Student: The target is a putative pre-16S rRNA nuclease from Bacillota: MRLMGIDFGDARVGIALSDPLGIMAQGYETLDNDGTDSLFYKIQSIIKEKEVTTIVIGLPKNMDNSEGFRADATKEFAQKLKSFTDAKIEFCDERLTTVSAHGMLSEMNVRGKKRKGAVDTLSAALILETYMRKNGF

The starting minibinder is: SKRLRRRIIRALIKFNKAYQLANAEISELLEEAGDKEGQRKLKKGYKDFRKLMDKLAPEAMKA

Modelled complex:
């Protein structure tokens, strides 16, 4: 059974999957977010095909541990996703993955406005990896 | 043995992370260069890598 990591965004959603034993996290796909249910049907299809049992969604928080509009949008996404799957939905604090992702992006010399599809799947993988480390995987 | 299994798993995790980082960087550079064929080849290689790791994870757990 696999875990799925999600880096939710207004324009794109990064998807990561674990191996079947939950040892490693890997970027899988970037999905377009056009504001329709198409996104949720695509996620549902992946969950069914890969037999995902746990979904980990990155939760953006401010550095002072407060939550803003991005966190609210992420929670709304998660709530709607519950109607498309029986998989367990968990959140992971993106601040822990953001520090790691920031270091990696700096090394890749990626321009801020050029962080697109490949960055989204990497971010999802780091979200998932962080969750797996914290929960004894 | 349990110790050998743990060491193999740690090495696989390191390899997986390094591959992810390199793949993301190369993907961004190929996109910037407009190299669509390179992007397709990288995408195929990544899929093959994921399949390999799906096979290696169970084998490492048997160590």
């Amino acid at each position: 059974m696999r875990l799925m990591g999600i880096d939710f965004g207004d324009a794109r959603v990064g998807i990561a999957l674990s191996d079947p034993l939950g040892i490693m996290a890997q970027g899988y796909e970037t999905l377009d977010n056009d504001g329709t249910d198409s996104l949720f049907y695509k996620i549902q299809s992946i969950i069914k095909e890969k037999e995902v049992t746990t979904i980990v969604i990155g939760l953006p928080k401010n550095m002072d541990n407060s939550e803003g509009f991005r966190a609210d949008a992420t929670k709304e996404f998660a709530q709607k996703l519950k109607s498309f799957t029986d998989a367990k939905i968990e959140f992971c604090d993106e601040r822990l993955t953001t520090v790691s992702a920031h270091g990696m992006l700096s090394e890749m010399n990626v321009r801020g406005k050029k962080r697109k599809g490949a960055v989204d799947t990497l971010s999802a993988a780091l979200i998932l990896e962080t969750y797996m480390r914290k929960n004894g995987f | 043995s349990k110790r050998l299994r743990r060491r193999i798993i740690r090495a696989l995790i390191k390899f997986n992370k390094a591959y992810q980082l390199a793949n993301a960087e190369i993907s961004e550079l190929l996109e910037e260069a407009g190299d669509k064929e390179g992007q397709r080849k990288l995408k195929k290689g990544y899929k093959d890598f994921r399949k390999l790791m799906d096979k290696l994870a169970p084998e490492a757990m048997k160590a």

Tutor: All the structures and binding effects here come from computation rather than experiment.

Student: The first round is A24V/E32Q. Binder A24 rests on target M108, and E32 has no steady partner. What happens?

Tutor: Predicted affinity is about the same, so the starting design remains the template on which mutations are made. Valine also reaches target A118 and L122, to no evident benefit, and Q32 finds no lasting contact.

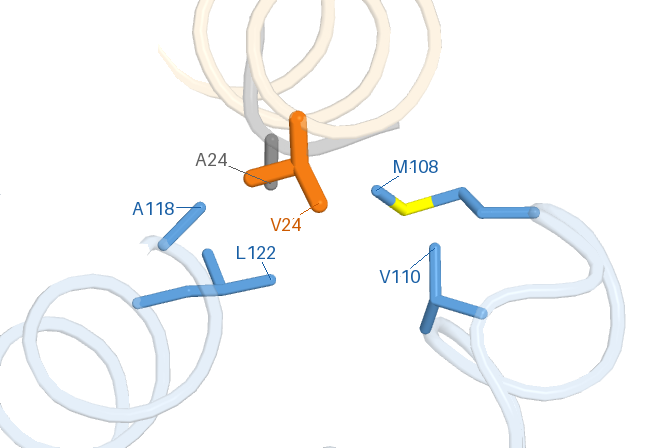
A24V beside target M108, A118 and L122, with the old side chain gray, the new one orange and target residues blue. Throughout, dashed lines are the polar contacts of just the one model drawn; only those that persist from model to model count as bonds in the text.

Student: What about E32K/M61Y? Binder E32 is unengaged, while M61 lies against target L21 and I23.

Tutor: The predicted loss is large, and the binder cannot be placed reliably. Tyrosine may be too bulky for that loop, though the two mutations are not tested separately.

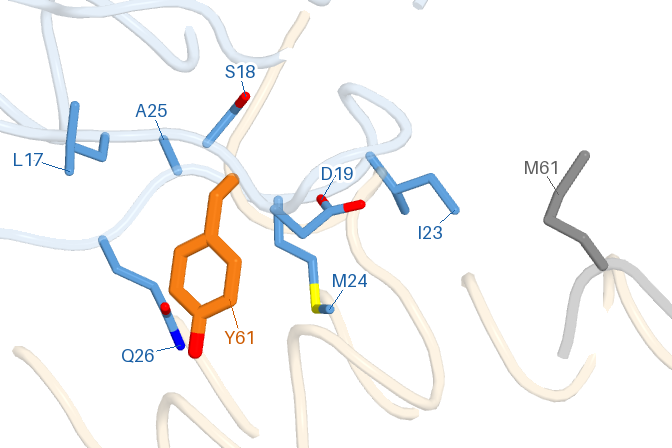
M61Y laid onto the template's pose, near target D19, I23 and M24.

Student: And L21F/E28V, in the first helix? The binder's own L21 touches target M104 and L122, and E28 touches target A118.

Tutor: Predicted affinity increases, and this becomes the template. F21 keeps leucine's partners and adds target A101 and L126, while V28 only grazes the target. Binder K17 also meets target E129. The ring plausibly fills this nonpolar helical patch better, but either mutation could contribute.

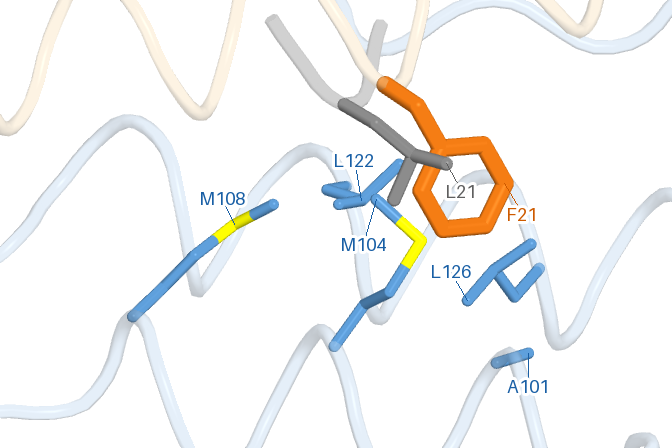
L21F among target A101, M104, L122 and L126.

Student: F21R puts arginine into that same patch. How does it rank?

Tutor: It ranks worse. Of the ring's partners, arginine keeps only target M104, and binder A24 loses target A118 and L122. A charged group probably suits this greasy surface poorly.

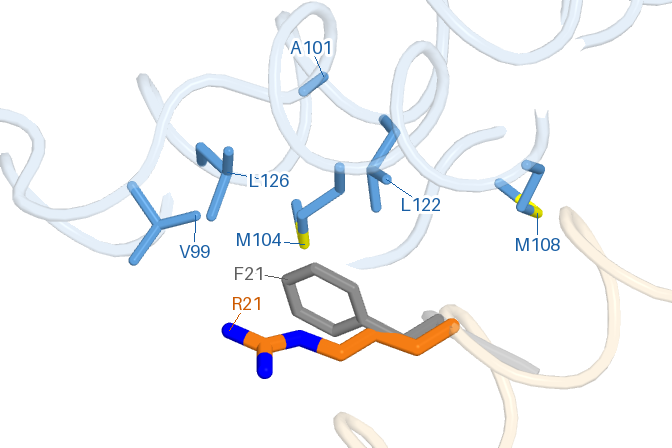
F21R with target A101, M104, L122 and L126.

Student: What does M61I do, where the binder's methionine meets target L21 and I23?

Tutor: Predicted affinity decreases sharply, leaving no dependable binding mode. Being hydrophobic is evidently not enough. The loop may need a flexible, unbranched chain, which would also fit the tyrosine result.

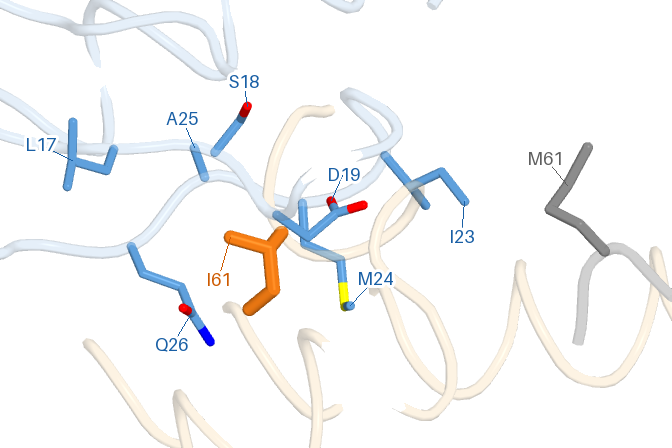
M61I laid onto the template's pose, near target D19, I23 and M24.

Student: Next is K17Q/F21T. Binder K17 forms a salt bridge with target E129, close to R133, and F21 covers the patch around target L122.

Tutor: That pair is far inferior by the score, and its placement is uncertain. Shrinking the ring and removing the charge could both cost binding, and their shares are unknown.

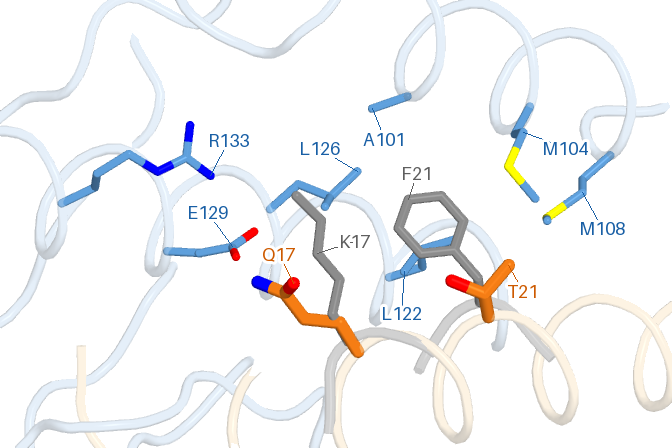
K17Q/F21T laid onto the template's pose, by target M104, L122, E129 and R133.

Student: And R50L, in the second helix? The arginine lies along target Q26 and Y28.

Tutor: The predicted effect is neutral, so the template stays. Leucine touches only target Q26, suggesting that neither the charge nor the Y28 contact is essential.

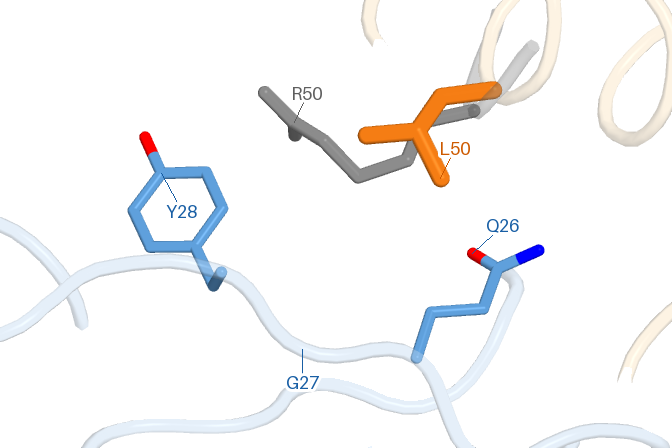
R50L beside target Q26, G27 and Y28.

Student: Q20N shortens a binder side chain that touches target Q26 and hydrogen-bonds to the backbone of G27. What follows?

Tutor: A predicted gain, and N20 joins the template. It bonds to the backbone of target A25 instead. Elsewhere, binder L12 meets target M24, F49 meets target Q26, and E25 pairs with target R111. The shorter amide may let the helices settle better against the target's strand.

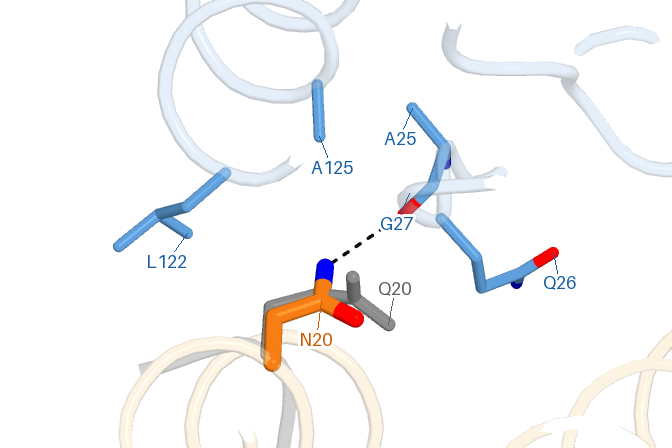
Q20N next to target A25, Q26 and G27.

Student: How about N16Y/E31Y? Binder N16 touches target M24 and hydrogen-bonds to Q26 and the A25 backbone. Binder E31 skims target K114 and R115.

Tutor: It ranks far worse, and the binder docks differently. Y16 now lies among target M104, L122, L126 and E129, and Y31 on target P20 and L21. Losing asparagine's hydrogen bonds may unseat the binder, though E31Y could share the blame.

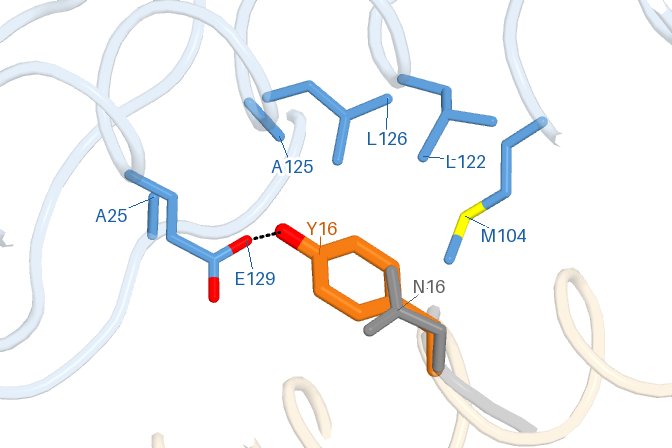
N16Y near target M104, L122, L126 and E129, with the old binder laid onto the new pose.

Student: What of A57D? That binder alanine sits against target D19.

Tutor: The predicted effect is negative. D57 leaves target D19 and merely brushes target L21, probably because the two carboxylates repel each other.

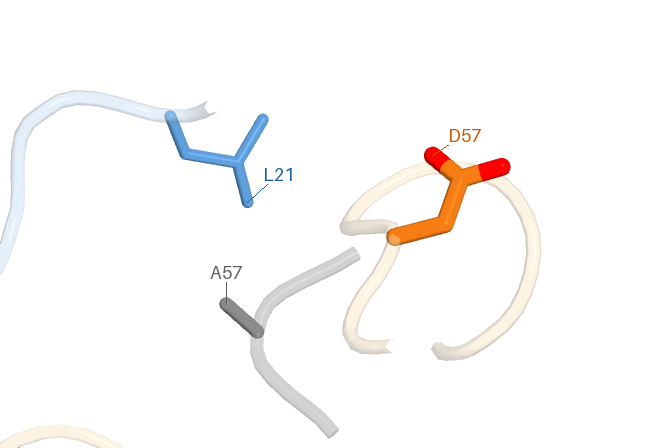
A57D near target L21, with the old binder laid onto the new pose.

Student: E25M replaces the binder glutamate that pairs with target R111. What is the result?

Tutor: Predicted affinity decreases. Methionine rests on target M108, but the salt bridge goes, as do the contacts of binder L12 and F49. The new packing seemingly fails to repay those losses.

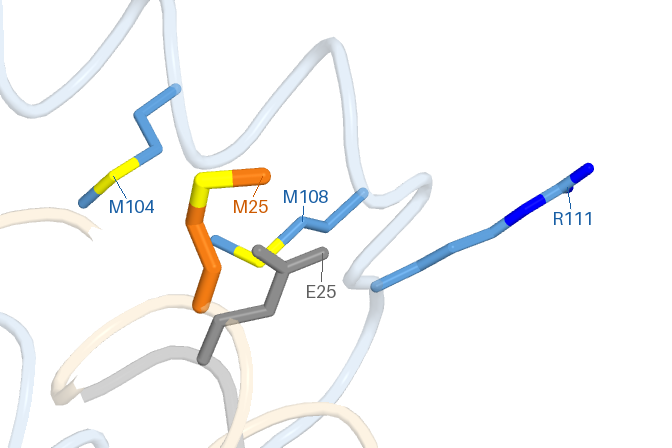
E25M with target M104, M108 and R111.

Student: And A57M, again at the alanine facing target D19?

Tutor: It is inferior by the score. Methionine touches target D19, I23 and M24, yet binder L12 and F49 lose their partners. Taken with aspartate, this suggests that a larger residue here nudges the binder out of position.

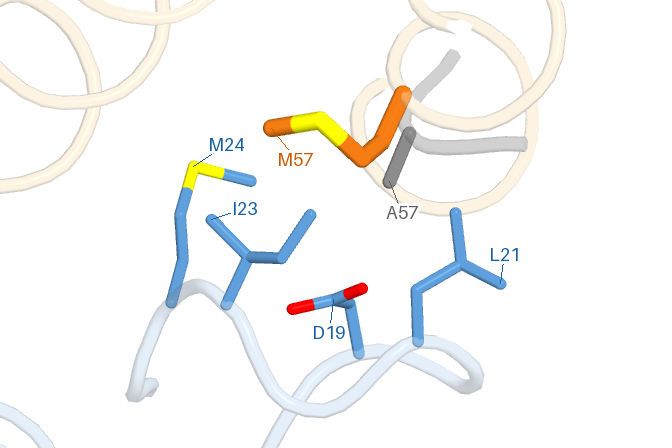
A57M among target D19, L21, I23 and M24.

Student: N16L/P58L changes the asparagine bonded to target A25 and Q26, and the proline resting on target L21. How does this round go?

Tutor: It brings a large predicted loss, with no trustworthy model of the complex. Leucine's side chain cannot make asparagine's hydrogen bonds, a plausible cause, although this round doesn't isolate it.

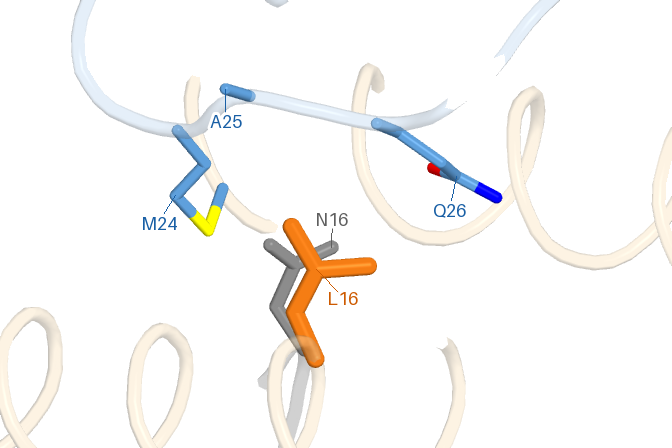
N16L beside target M24, A25 and Q26.

Student: What about P58M alone, at that contact with target L21?

Tutor: It ranks about level, so proline stays. Methionine keeps the same partner. Proline thus seems replaceable, which hints that N16L matters more in the previous pair.

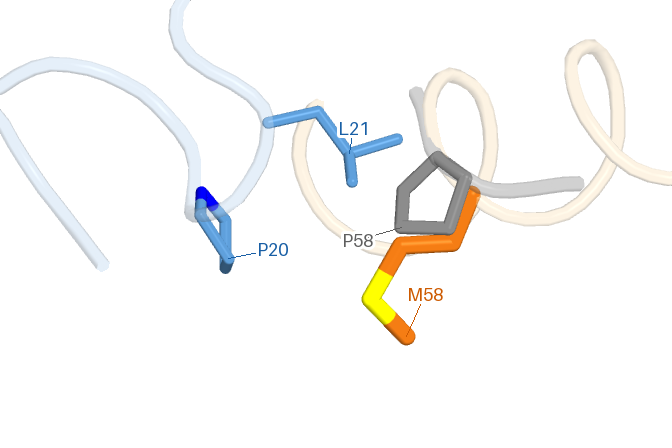
P58M by target P20 and L21.

Student: Then D54S? Binder D54 forms a salt bridge with target R2 and leans on P20.

Tutor: This ranks worse. Serine makes only glancing contact with target R2, D19 and P20, and binder L12 and F49 disengage. The missing charge pair is the likely reason.

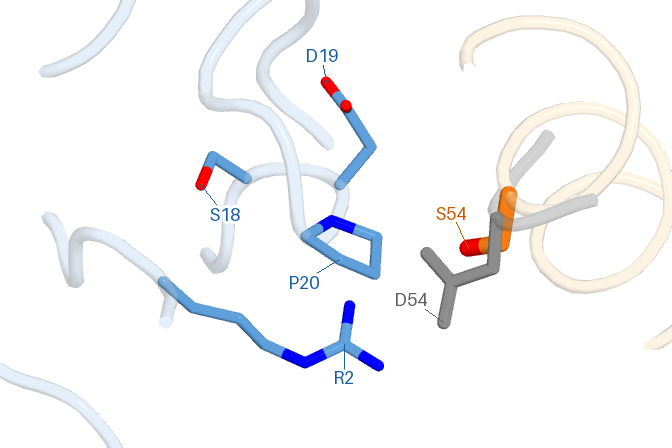
D54S near target R2, D19 and P20.

Student: And V28L? In the current template, the valine touches target R111.

Tutor: Predicted affinity is essentially unchanged, and valine is kept. Leucine contacts target M108 and V119 instead, apparently an even trade.

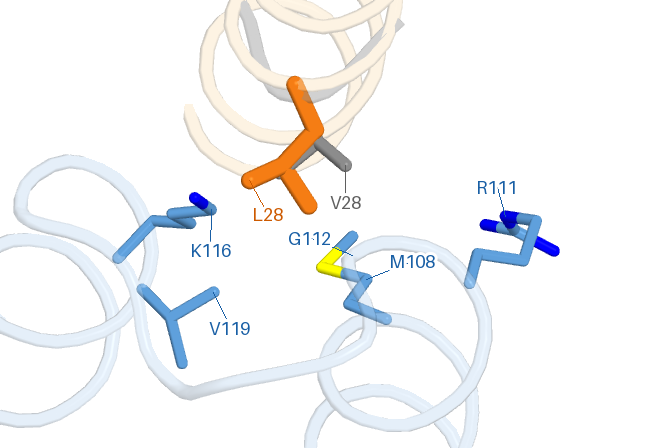
V28L with target M108, R111 and V119.

Student: What does L29K do? The binder's leucine just grazes target R111.

Tutor: It is superior by the score and becomes the template. Lysine also only grazes R111, while binder E25 gains contact with target M108. These contacts don't really explain the gain.

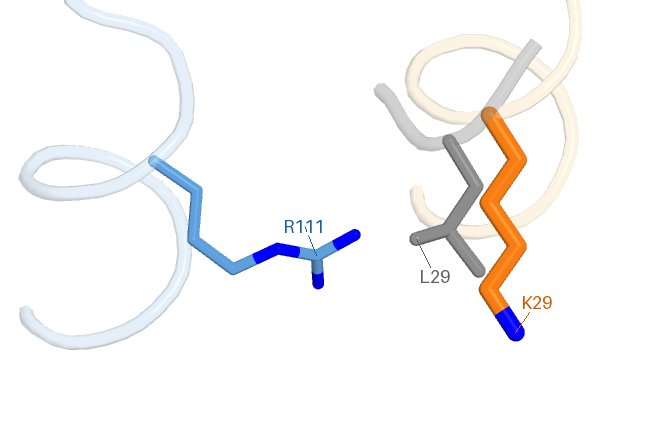
L29K beside target R111.

Student: And S27F/E31N? Binder S27 lightly touches target A118, and E31 now lies against target K116.

Tutor: The predicted effect is strongly negative. F27 presses on target A118, N31 has no steady partner, and binder R50 loses a hydrogen bond to the backbone of target G27. Crowding by the ring or the loss of an acid near K116 could be responsible.

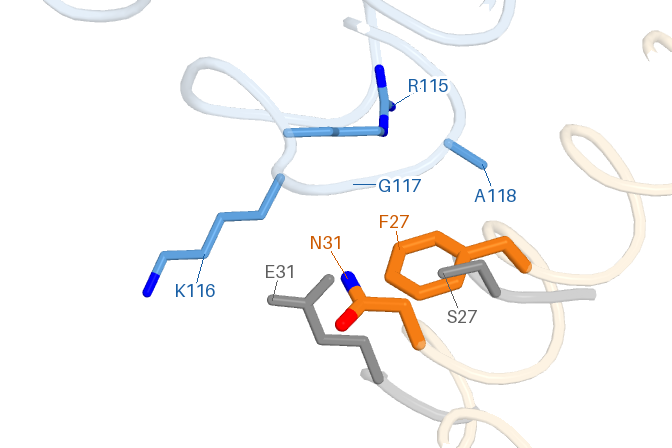
S27F/E31N by target R115, K116 and A118.

Student: Which design is best overall?

Tutor: The one carrying Q20N/L21F/E28V/L29K, which ranks far better than the start and has a confidently modelled interface: SKRLRRRIIRALIKFNKAYNFANAEISVKLEEAGDKEGQRKLKKGYKDFRKLMDKLAPEAMKA

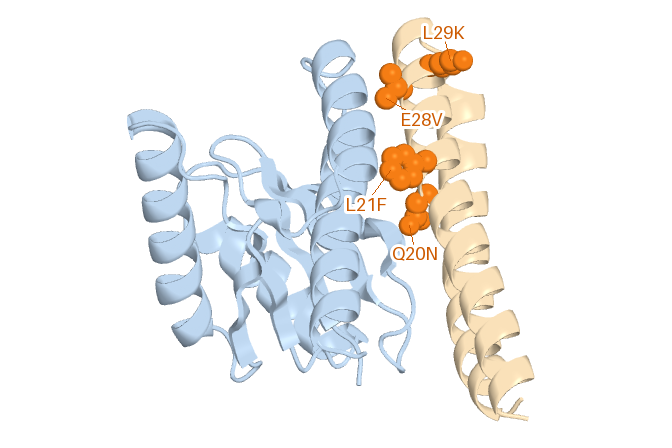
The whole final complex, with the target pale blue, the binder pale orange and side chains that differ from the start as orange spheres.

Student: So what does this target want from a binder?

Tutor: On the binder's first helix, the predictions favor short amides at 16 and 20, hydrogen-bonding to the target strand at A25. They favor phenylalanine at 21, against target M104, M108, L122 and L126, and glutamate over methionine at 25. Lysine at 17 pairs with target E129, though its worth is not tested alone, and lysine at 29 helps for unclear reasons.

On the second helix, they favor aspartate at 54 for target R2, a small alanine at 57 against target D19, and methionine at 61 on target L21 and I23. Binder positions 24, 28, 50 and 58 tolerate the nonpolar alternatives tried.

They argue against arginine at 21, acid or bulk at 57 and isoleucine at 61, and, from paired mutations only, against replacing N16 or putting a ring at 27 or 61. Touching more of the target does not by itself raise predicted affinity.